Designing a minibinder against Hfq from Jannaschia

The target was Hfq from Jannaschia sp., a member of a family of bacterial RNA-binding proteins. The site combined an exposed strand and the loop following it with nearby helical surfaces, offering both backbone hydrogen-bonding groups and nonpolar side chains.

Target sequence: MAENKQNLQDAFLNHVRKTKVPVTIFLINGVKLQGVITWFDNFCVLLRRDGQSQLVYKHAISTVMPAQPISLYDGEE

Starting binder, 85 residues: SREMREEIVSHMERYFREALSKGEPVKIYIFRDGENFEIVAITGGNVIAMKSHLSRERARAILEDLMERIPYFREKRDELLRALQ

A model of the two together, with the target as the first chain:
Amino acid sequence: MAENKQNLQDAFLNHVRKTKVPVTIFLINGVKLQGVITWFDNFCVLLRRDGQSQLVYKHAISTVMPAQPISLYDGEE
Amino acid sequence: SREMREEIVSHMERYFREALSKGEPVKIYIFRDGENFEIVAITGGNVIAMKSHLSRERARAILEDLMERIPYFREKRDELLRALQ
Repeated sequence: MAENKQNLQDAFLNHVRKTKVPVTIFLINGVKLQGVITWFDNFCVLLRRDGQSQLVYKHAISTVMPAQPISLYDGEE
Repeated sequence: SREMREEIVSHMERYFREALSKGEPVKIYIFRDGENFEIVAITGGNVIAMKSHLSRERARAILEDLMERIPYFREKRDELLRALQ
């Protein structure tokens, strides 16, 4: 069973990072970002787009939508 | 904004409808984070969207939009809204 929000969030972020599935991120202020998450920790994610990276703080993120569904338990294939 | 909500709800609706048409399971998890909520949408065991920093009112609006669009979730209204209590 899902234990808590942190476990599910970490599994999701780790999976999109490993699979390099592009994501759409909406910020609280309405800004839309797109790219691949290449790193994250408890406070932020690193989003790469067109060879450039930008740091995005989690408290500023409203929405994360992967370009395709992300398996939480099947990290291969 | 209303544009962001429409985009996330439309995104979820598309994948939910596709999964339901194939007989695949669908699920919405709702988590509390202090005074706020997080919604995670899943089809076939796969995450299709994660939305955070929702007030109770905004979380309810998203759920009600989904219920209006997808009868499957309308039948789960009490369960979904109870998670916001």

All structures and outcomes here reflect how a structure prediction model saw the interface, and none was measured in a lab. Each design added mutations to the best binder so far, the incumbent, and was compared with it. Mutations always refer to the binder.

The first design carried Y15W, in the binder's first helix. The starting binder could not be placed reliably, so the tyrosine had no contacts to assign. The mutation was predicted to stabilize the complex and became the incumbent. W15 lay against target Q68 and P69, where its broad indole ring probably made a good cover for the proline.

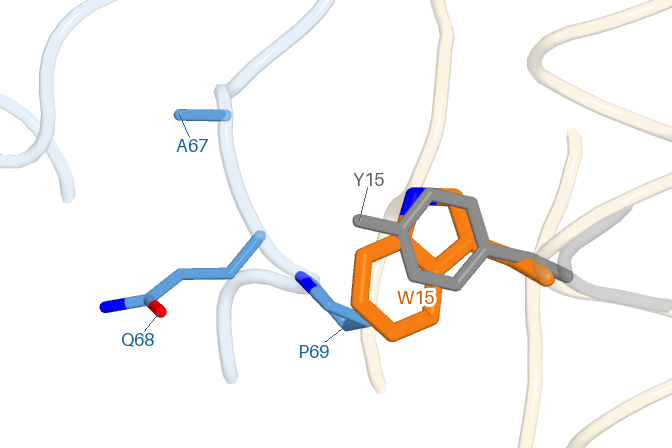
Y15W near target A67, Q68 and P69, with the old side chain gray, the new one orange and target residues blue. Here and below, any dashes link polar atoms that lie close in one sampled model; the text counts only contacts that most of the models share.

E7R+I48V altered a helix glutamate that touched target F26 and formed a salt bridge with target K32, along with a third-strand isoleucine resting on target P69. The pair was predicted to destabilize the complex, and the binder's position became uncertain. Arginine facing lysine could have turned attraction into repulsion, though the valine may also have contributed.

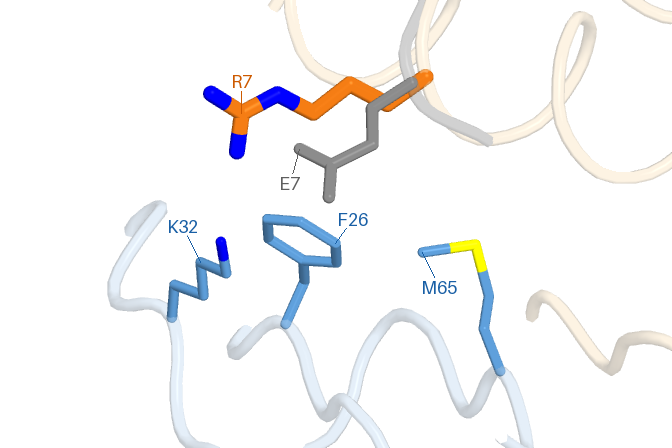
E7R with target F26, K32 and M65.

H11R replaced a first-helix histidine that lay on target M65. The prediction was a less stable complex, with no dependable binding arrangement. A long, charged side chain may have suited the methionine less well than a compact ring.

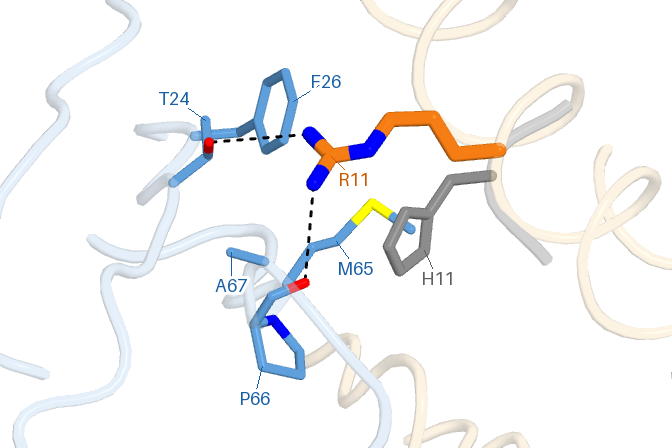
H11R with target T24, F26, M65, P66 and A67.

W15I exchanged the tryptophan over target Q68 and P69 for a smaller, branched residue. Predicted stability fell sharply, and the binder could no longer be placed with confidence. Since tyrosine had also fared worse than tryptophan, the position seemed to need a large ring surface, beyond simple hydrophobicity.

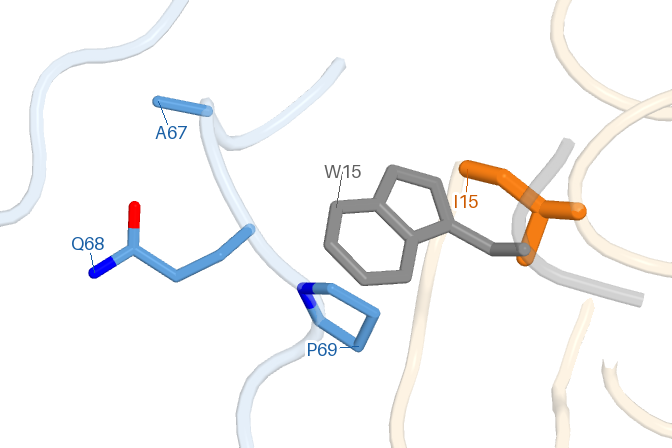
W15I beside target A67, Q68 and P69.

S52F changed a loop serine whose backbone hydrogen-bonded to that of target S62. Predicted stability was essentially unchanged, and the incumbent stayed. F52 kept that bond and touched target Q9, I61, S62 and V64, while binder K51 lost a hydrogen bond to target S62 and gained contact with target T63. These gains and losses may have cancelled.

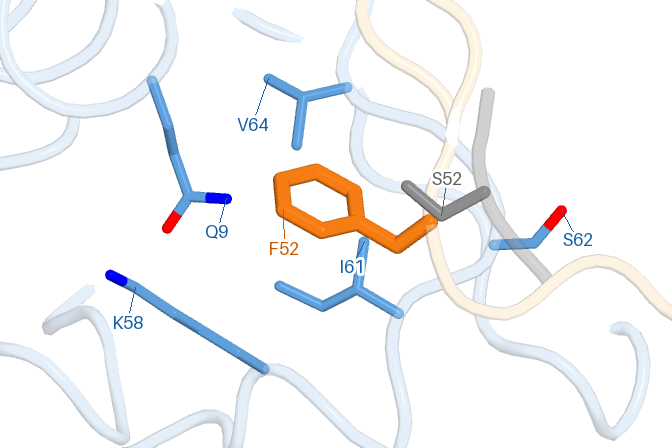
S52F among target Q9, K58, I61, S62 and V64.

G45A+A49I enlarged two small residues: a loop glycine that grazed target I70, S71 and L72, and a third-strand alanine in faint contact with target V64, M65 and P66. Together they were predicted to destabilize the complex, leaving its geometry unresolved. Isoleucine may have crowded the neighboring target strand, but neither mutation was tested alone.

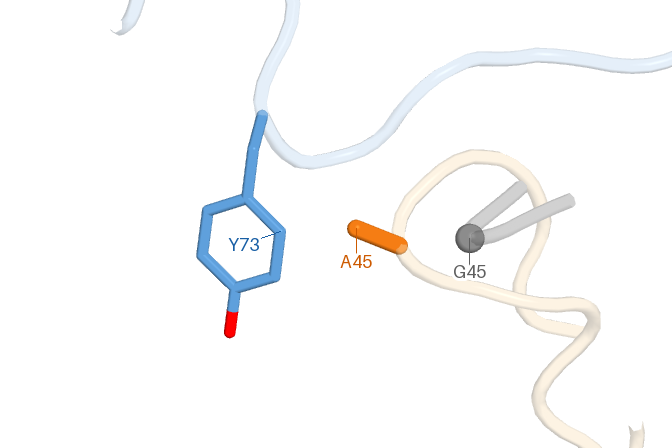
G45A near target Y73.

I8N put an amide in place of the helix isoleucine that contacted target T63 and M65. The complex was predicted to lose stability, and no trustworthy placement emerged. Covering a largely nonpolar patch with asparagine probably cost hydrophobic contact without satisfying its polar groups.

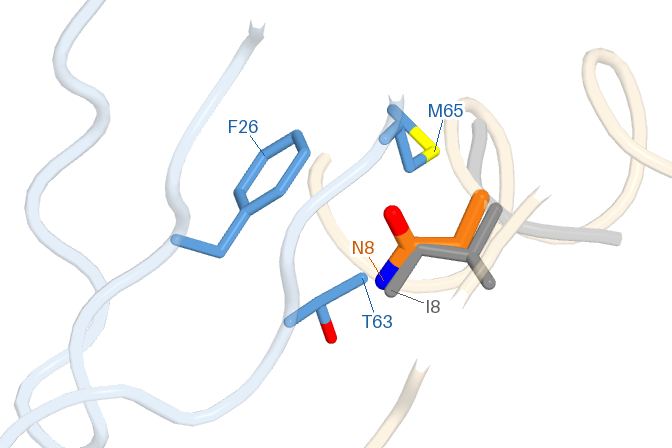
I8N with target F26, T63 and M65.

I8Y+H53E changed the same isoleucine and a loop histidine, which touched target I28 and H59 and hydrogen-bonded to the backbone of target H59 and I61. This design was also predicted to destabilize the complex, with the binder's location in doubt. Tyrosine may have been too bulky, or glutamate unable to replace the histidine's ring and hydrogen-bond donor.

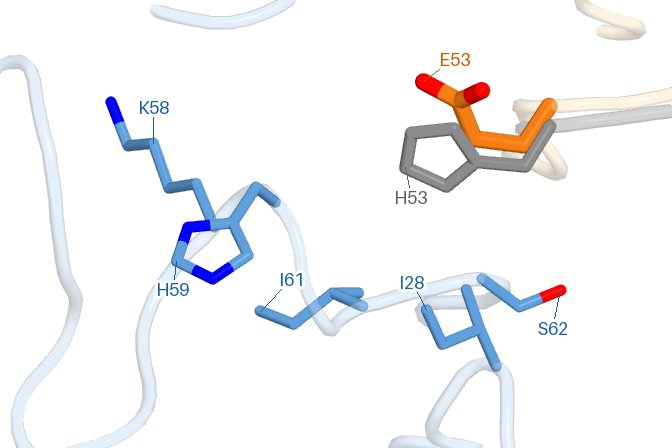
H53E with target I28, K58, H59, I61 and S62.

E38K+I48T reversed the charge of a second-strand glutamate salt-bridged to target K5 and replaced the isoleucine on target P69. The pair made little difference to predicted stability and was not kept. K38 hydrogen-bonded to target Q9, and T48 still touched target P69. The salt bridge therefore looked replaceable, and position 48 seemed able to accept a smaller branched residue.

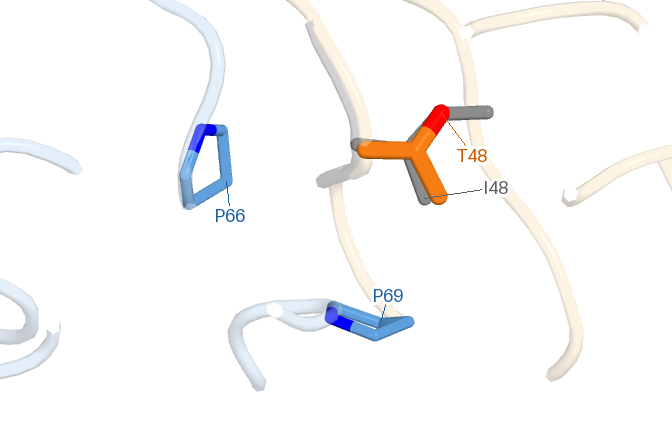
I48T beside target P66 and P69.

E7K+N46Q revisited the glutamate paired with target K32 and lengthened a third-strand asparagine, which touched target P69, I70 and S71 and hydrogen-bonded to the S71 backbone. Destabilization was predicted, and the binder had no well-defined placement. Position 7 again set a positive charge opposite a lysine, although glutamine might also have overreached the backbone bond.

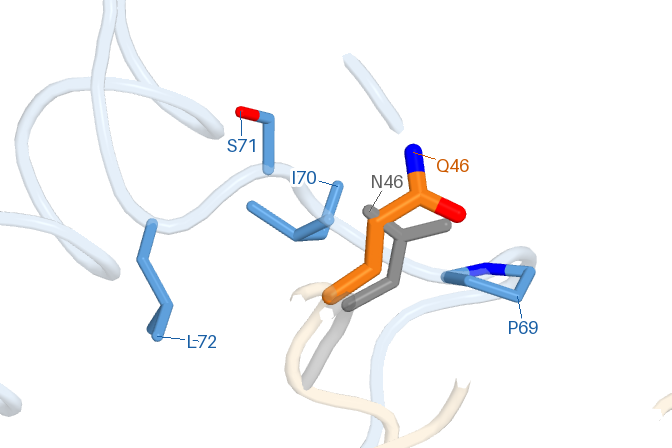
N46Q with target P69, I70, S71 and L72.

I48E+H53Y replaced the isoleucine on target P69 and the histidine bonded to the backbone of target H59 and I61. The mutations were predicted to destabilize the complex severely, and no reliable interface remained. A charge against the proline could have been costly, as could a tyrosine unable to reproduce the histidine's hydrogen bonds.

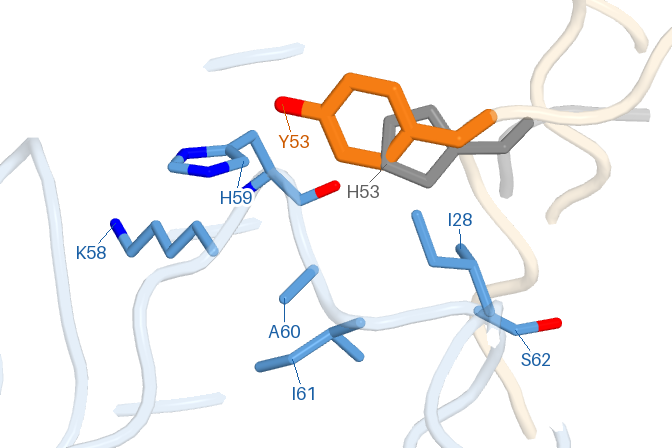
H53Y with target I28, K58, H59, A60, I61 and S62.

M50I+S52R changed a third-strand methionine that touched target L8, Q9 and F12 and paired with the backbone of target V64, plus the serine paired with target S62. The combination was predicted to stabilize the complex greatly and became the incumbent. Both backbone pairings survived. I50 rested on target F12, while R52 touched target S62 and hydrogen-bonded to the backbone of target K58 and I61. Binder E7, E38 and K51 also gained interactions with target M65, Q9 and T63, respectively. Isoleucine's preference for strands and arginine's reach to backbone carbonyls could both have helped.

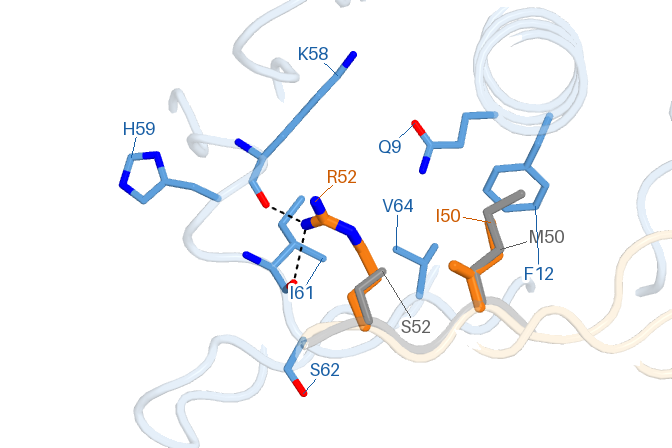
M50I and S52R with target Q9, F12, K58, H59, I61, S62 and V64.

I50V+K51Y shortened the isoleucine on target F12 and replaced the adjacent lysine, which hydrogen-bonded to target S62 and T63. The result was a predicted loss of stability. V50 kept the same partners, whereas Y51 lay on target T63 and M65 without the lysine's hydrogen bonds. Binder E7 and I8 both lost contact with target M65, suggesting that the tyrosine had intruded between that residue and the helix.

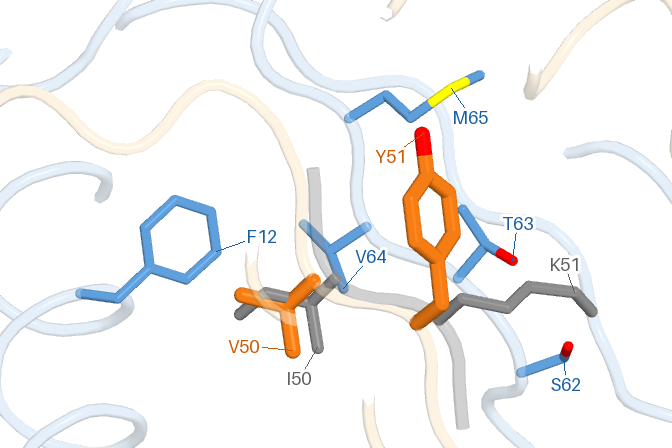
I50V and K51Y with target F12, S62, T63, V64 and M65.

E38Q+I50L neutralized the glutamate that bridged to target K5 and hydrogen-bonded to target Q9, and swapped the isoleucine on target F12 for its isomer. A large destabilization was predicted. Q38 merely touched target K5, while L50 reached target Q9 and F12 and kept its backbone pairing. Binder E7 lost target M65, and binder H53 lost its bond to target I61. Leucine's different branching may have shifted the strand, but the contacts did not clearly explain so large a drop.

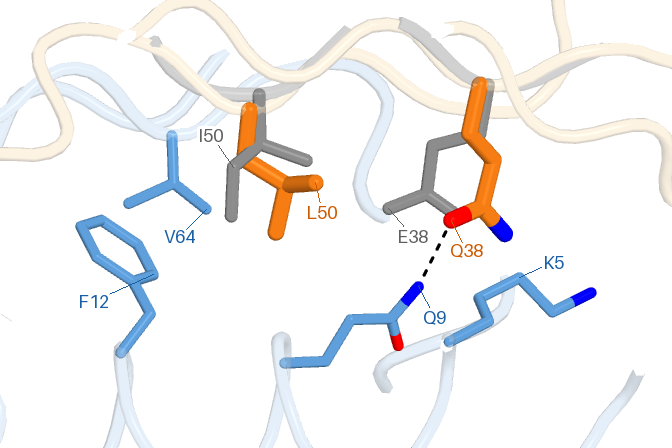
E38Q and I50L with target K5, Q9, F12 and V64.

H11R was tried on the current incumbent, where the histidine still lay on target M65. This time it was predicted to destabilize the complex strongly. R11 kept that contact, and binder I8, A49 and R52 each gained one, while binder E7 lost target M65 and binder K51 lost its bond to target S62. These shifts did not account well for the penalty, but histidine had now outperformed arginine in two backgrounds.

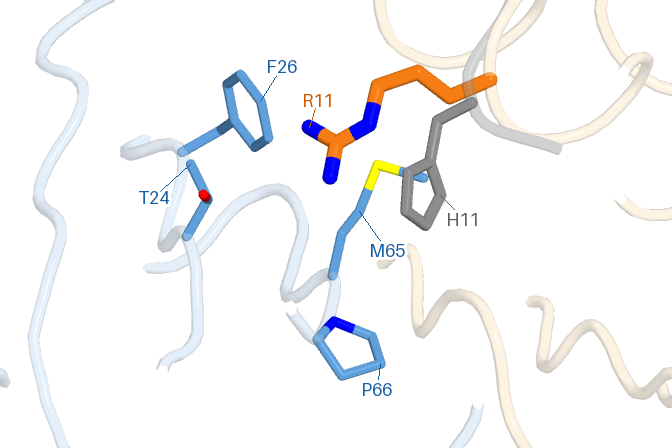
H11R with target T24, F26, M65 and P66.

E7L+I50H removed the glutamate that touched target F26 and M65 and paired with target K32, together with the isoleucine on target F12. Predicted stability dropped steeply, and the binder's placement became unreliable. Leucine could not form the salt bridge, and a polar ring may have fitted poorly against the phenylalanine.

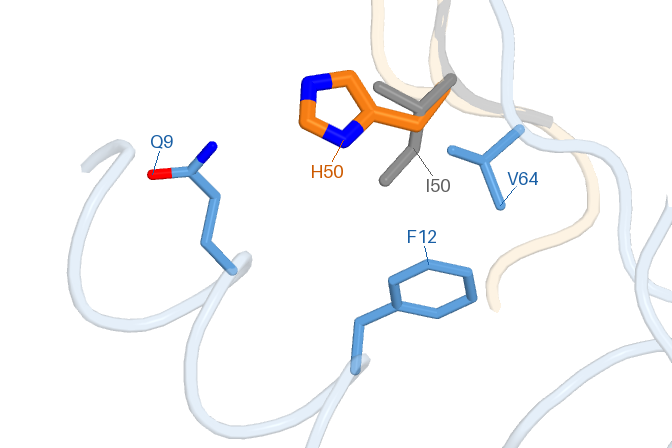
I50H with target Q9, F12 and V64.

I8V+E38L trimmed the isoleucine on target T63 and M65 and replaced the glutamate engaging target K5 and Q9. This pair was predicted to stabilize the complex substantially, making it the incumbent. V8 kept both contacts and added target F26, while L38 lay against target K5 and Q9. Binder R32 and D33 picked up interactions with target K5, and binder I50 with target Q9. Binder E7 lost target M65, and binder K51 and H53 lost their bonds to target S62 and I61, respectively. Valine may have let the helix settle closer, and leucine may have suited the hydrocarbon portions of the lysine and glutamine.

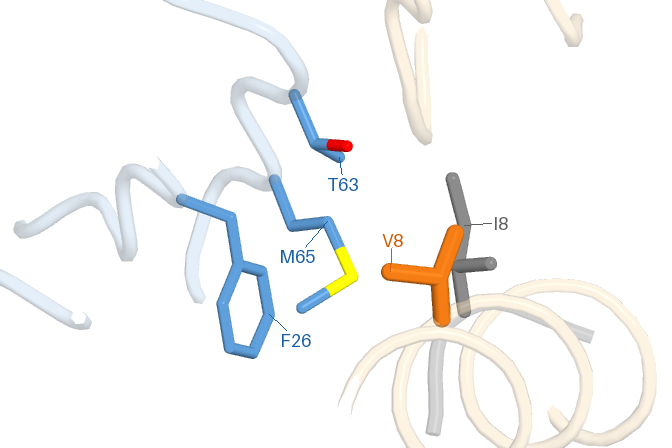
I8V with target F26, T63 and M65.

G45K+K51I replaced the glycine at the fringe of target I70, S71 and L72 and the lysine hydrogen-bonded to target T63. The prediction was a more stable complex, so both mutations were kept. K45 made a backbone-to-backbone hydrogen bond with target L72 and lay against target Y73. I51 only brushed target S62 and T63, and binder V40 gained contact with target L8. Longer strand pairing could explain the gain, though isoleucine may also have steadied the binder's strand.

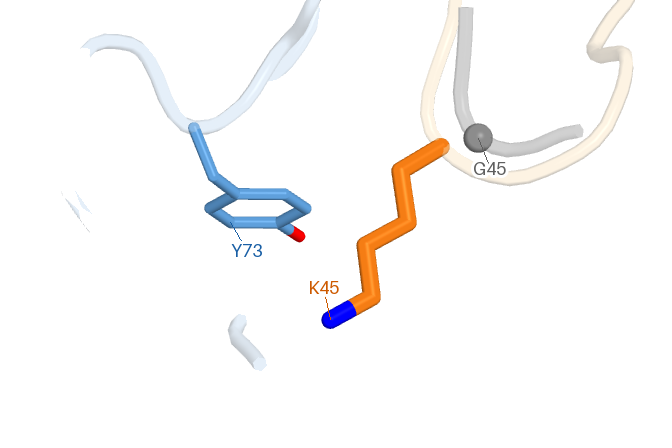
G45K beside target Y73.

This design was the overall best, carrying I8V+Y15W+E38L+G45K+M50I+K51I+S52R. It had a confidently modelled interface and was predicted to form a far more stable complex than the starting binder.

Final binder: SREMREEVVSHMERWFREALSKGEPVKIYIFRDGENFLIVAITGKNVIAIIRHLSRERARAILEDLMERIPYFREKRDELLRALQ

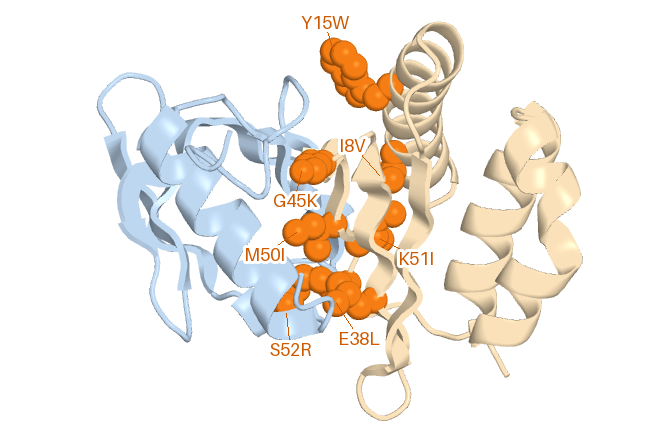
The final complex, with the target pale blue, the binder pale orange and side chains that differ from the start as orange spheres.

The predictions favored a binder that paired with the target's backbone, through binder positions 45, 47, 50 and 52 opposite target L72, I70, V64 and S62. Around this pairing, they favored isoleucine at 50 against target F12, arginine at 52 reaching the backbone of target K58 and I61, and lysine at 45 against target Y73. Binder N46 and H53 supplied further bonds to the target's backbone. Binder L38, with Y29, F31 and V40, gave a largely nonpolar cover for the region around target K5, L8 and Q9.

On the binder's first helix, the predictions favored tryptophan at 15 over target P69, histidine at 11 on target M65, a small branched hydrophobe at 8 on target F26, T63 and M65, and glutamate at 7 opposite target K32. The clearest things to avoid were a smaller residue at 15, arginine at 11 and asparagine at 8, each tested alone. More tentatively, because they came in pairs, the predictions disfavored replacing binder E7 or H53, placing a charge at 48, using leucine, valine or histidine at 50, and adding bulk at 8, 49 or 51.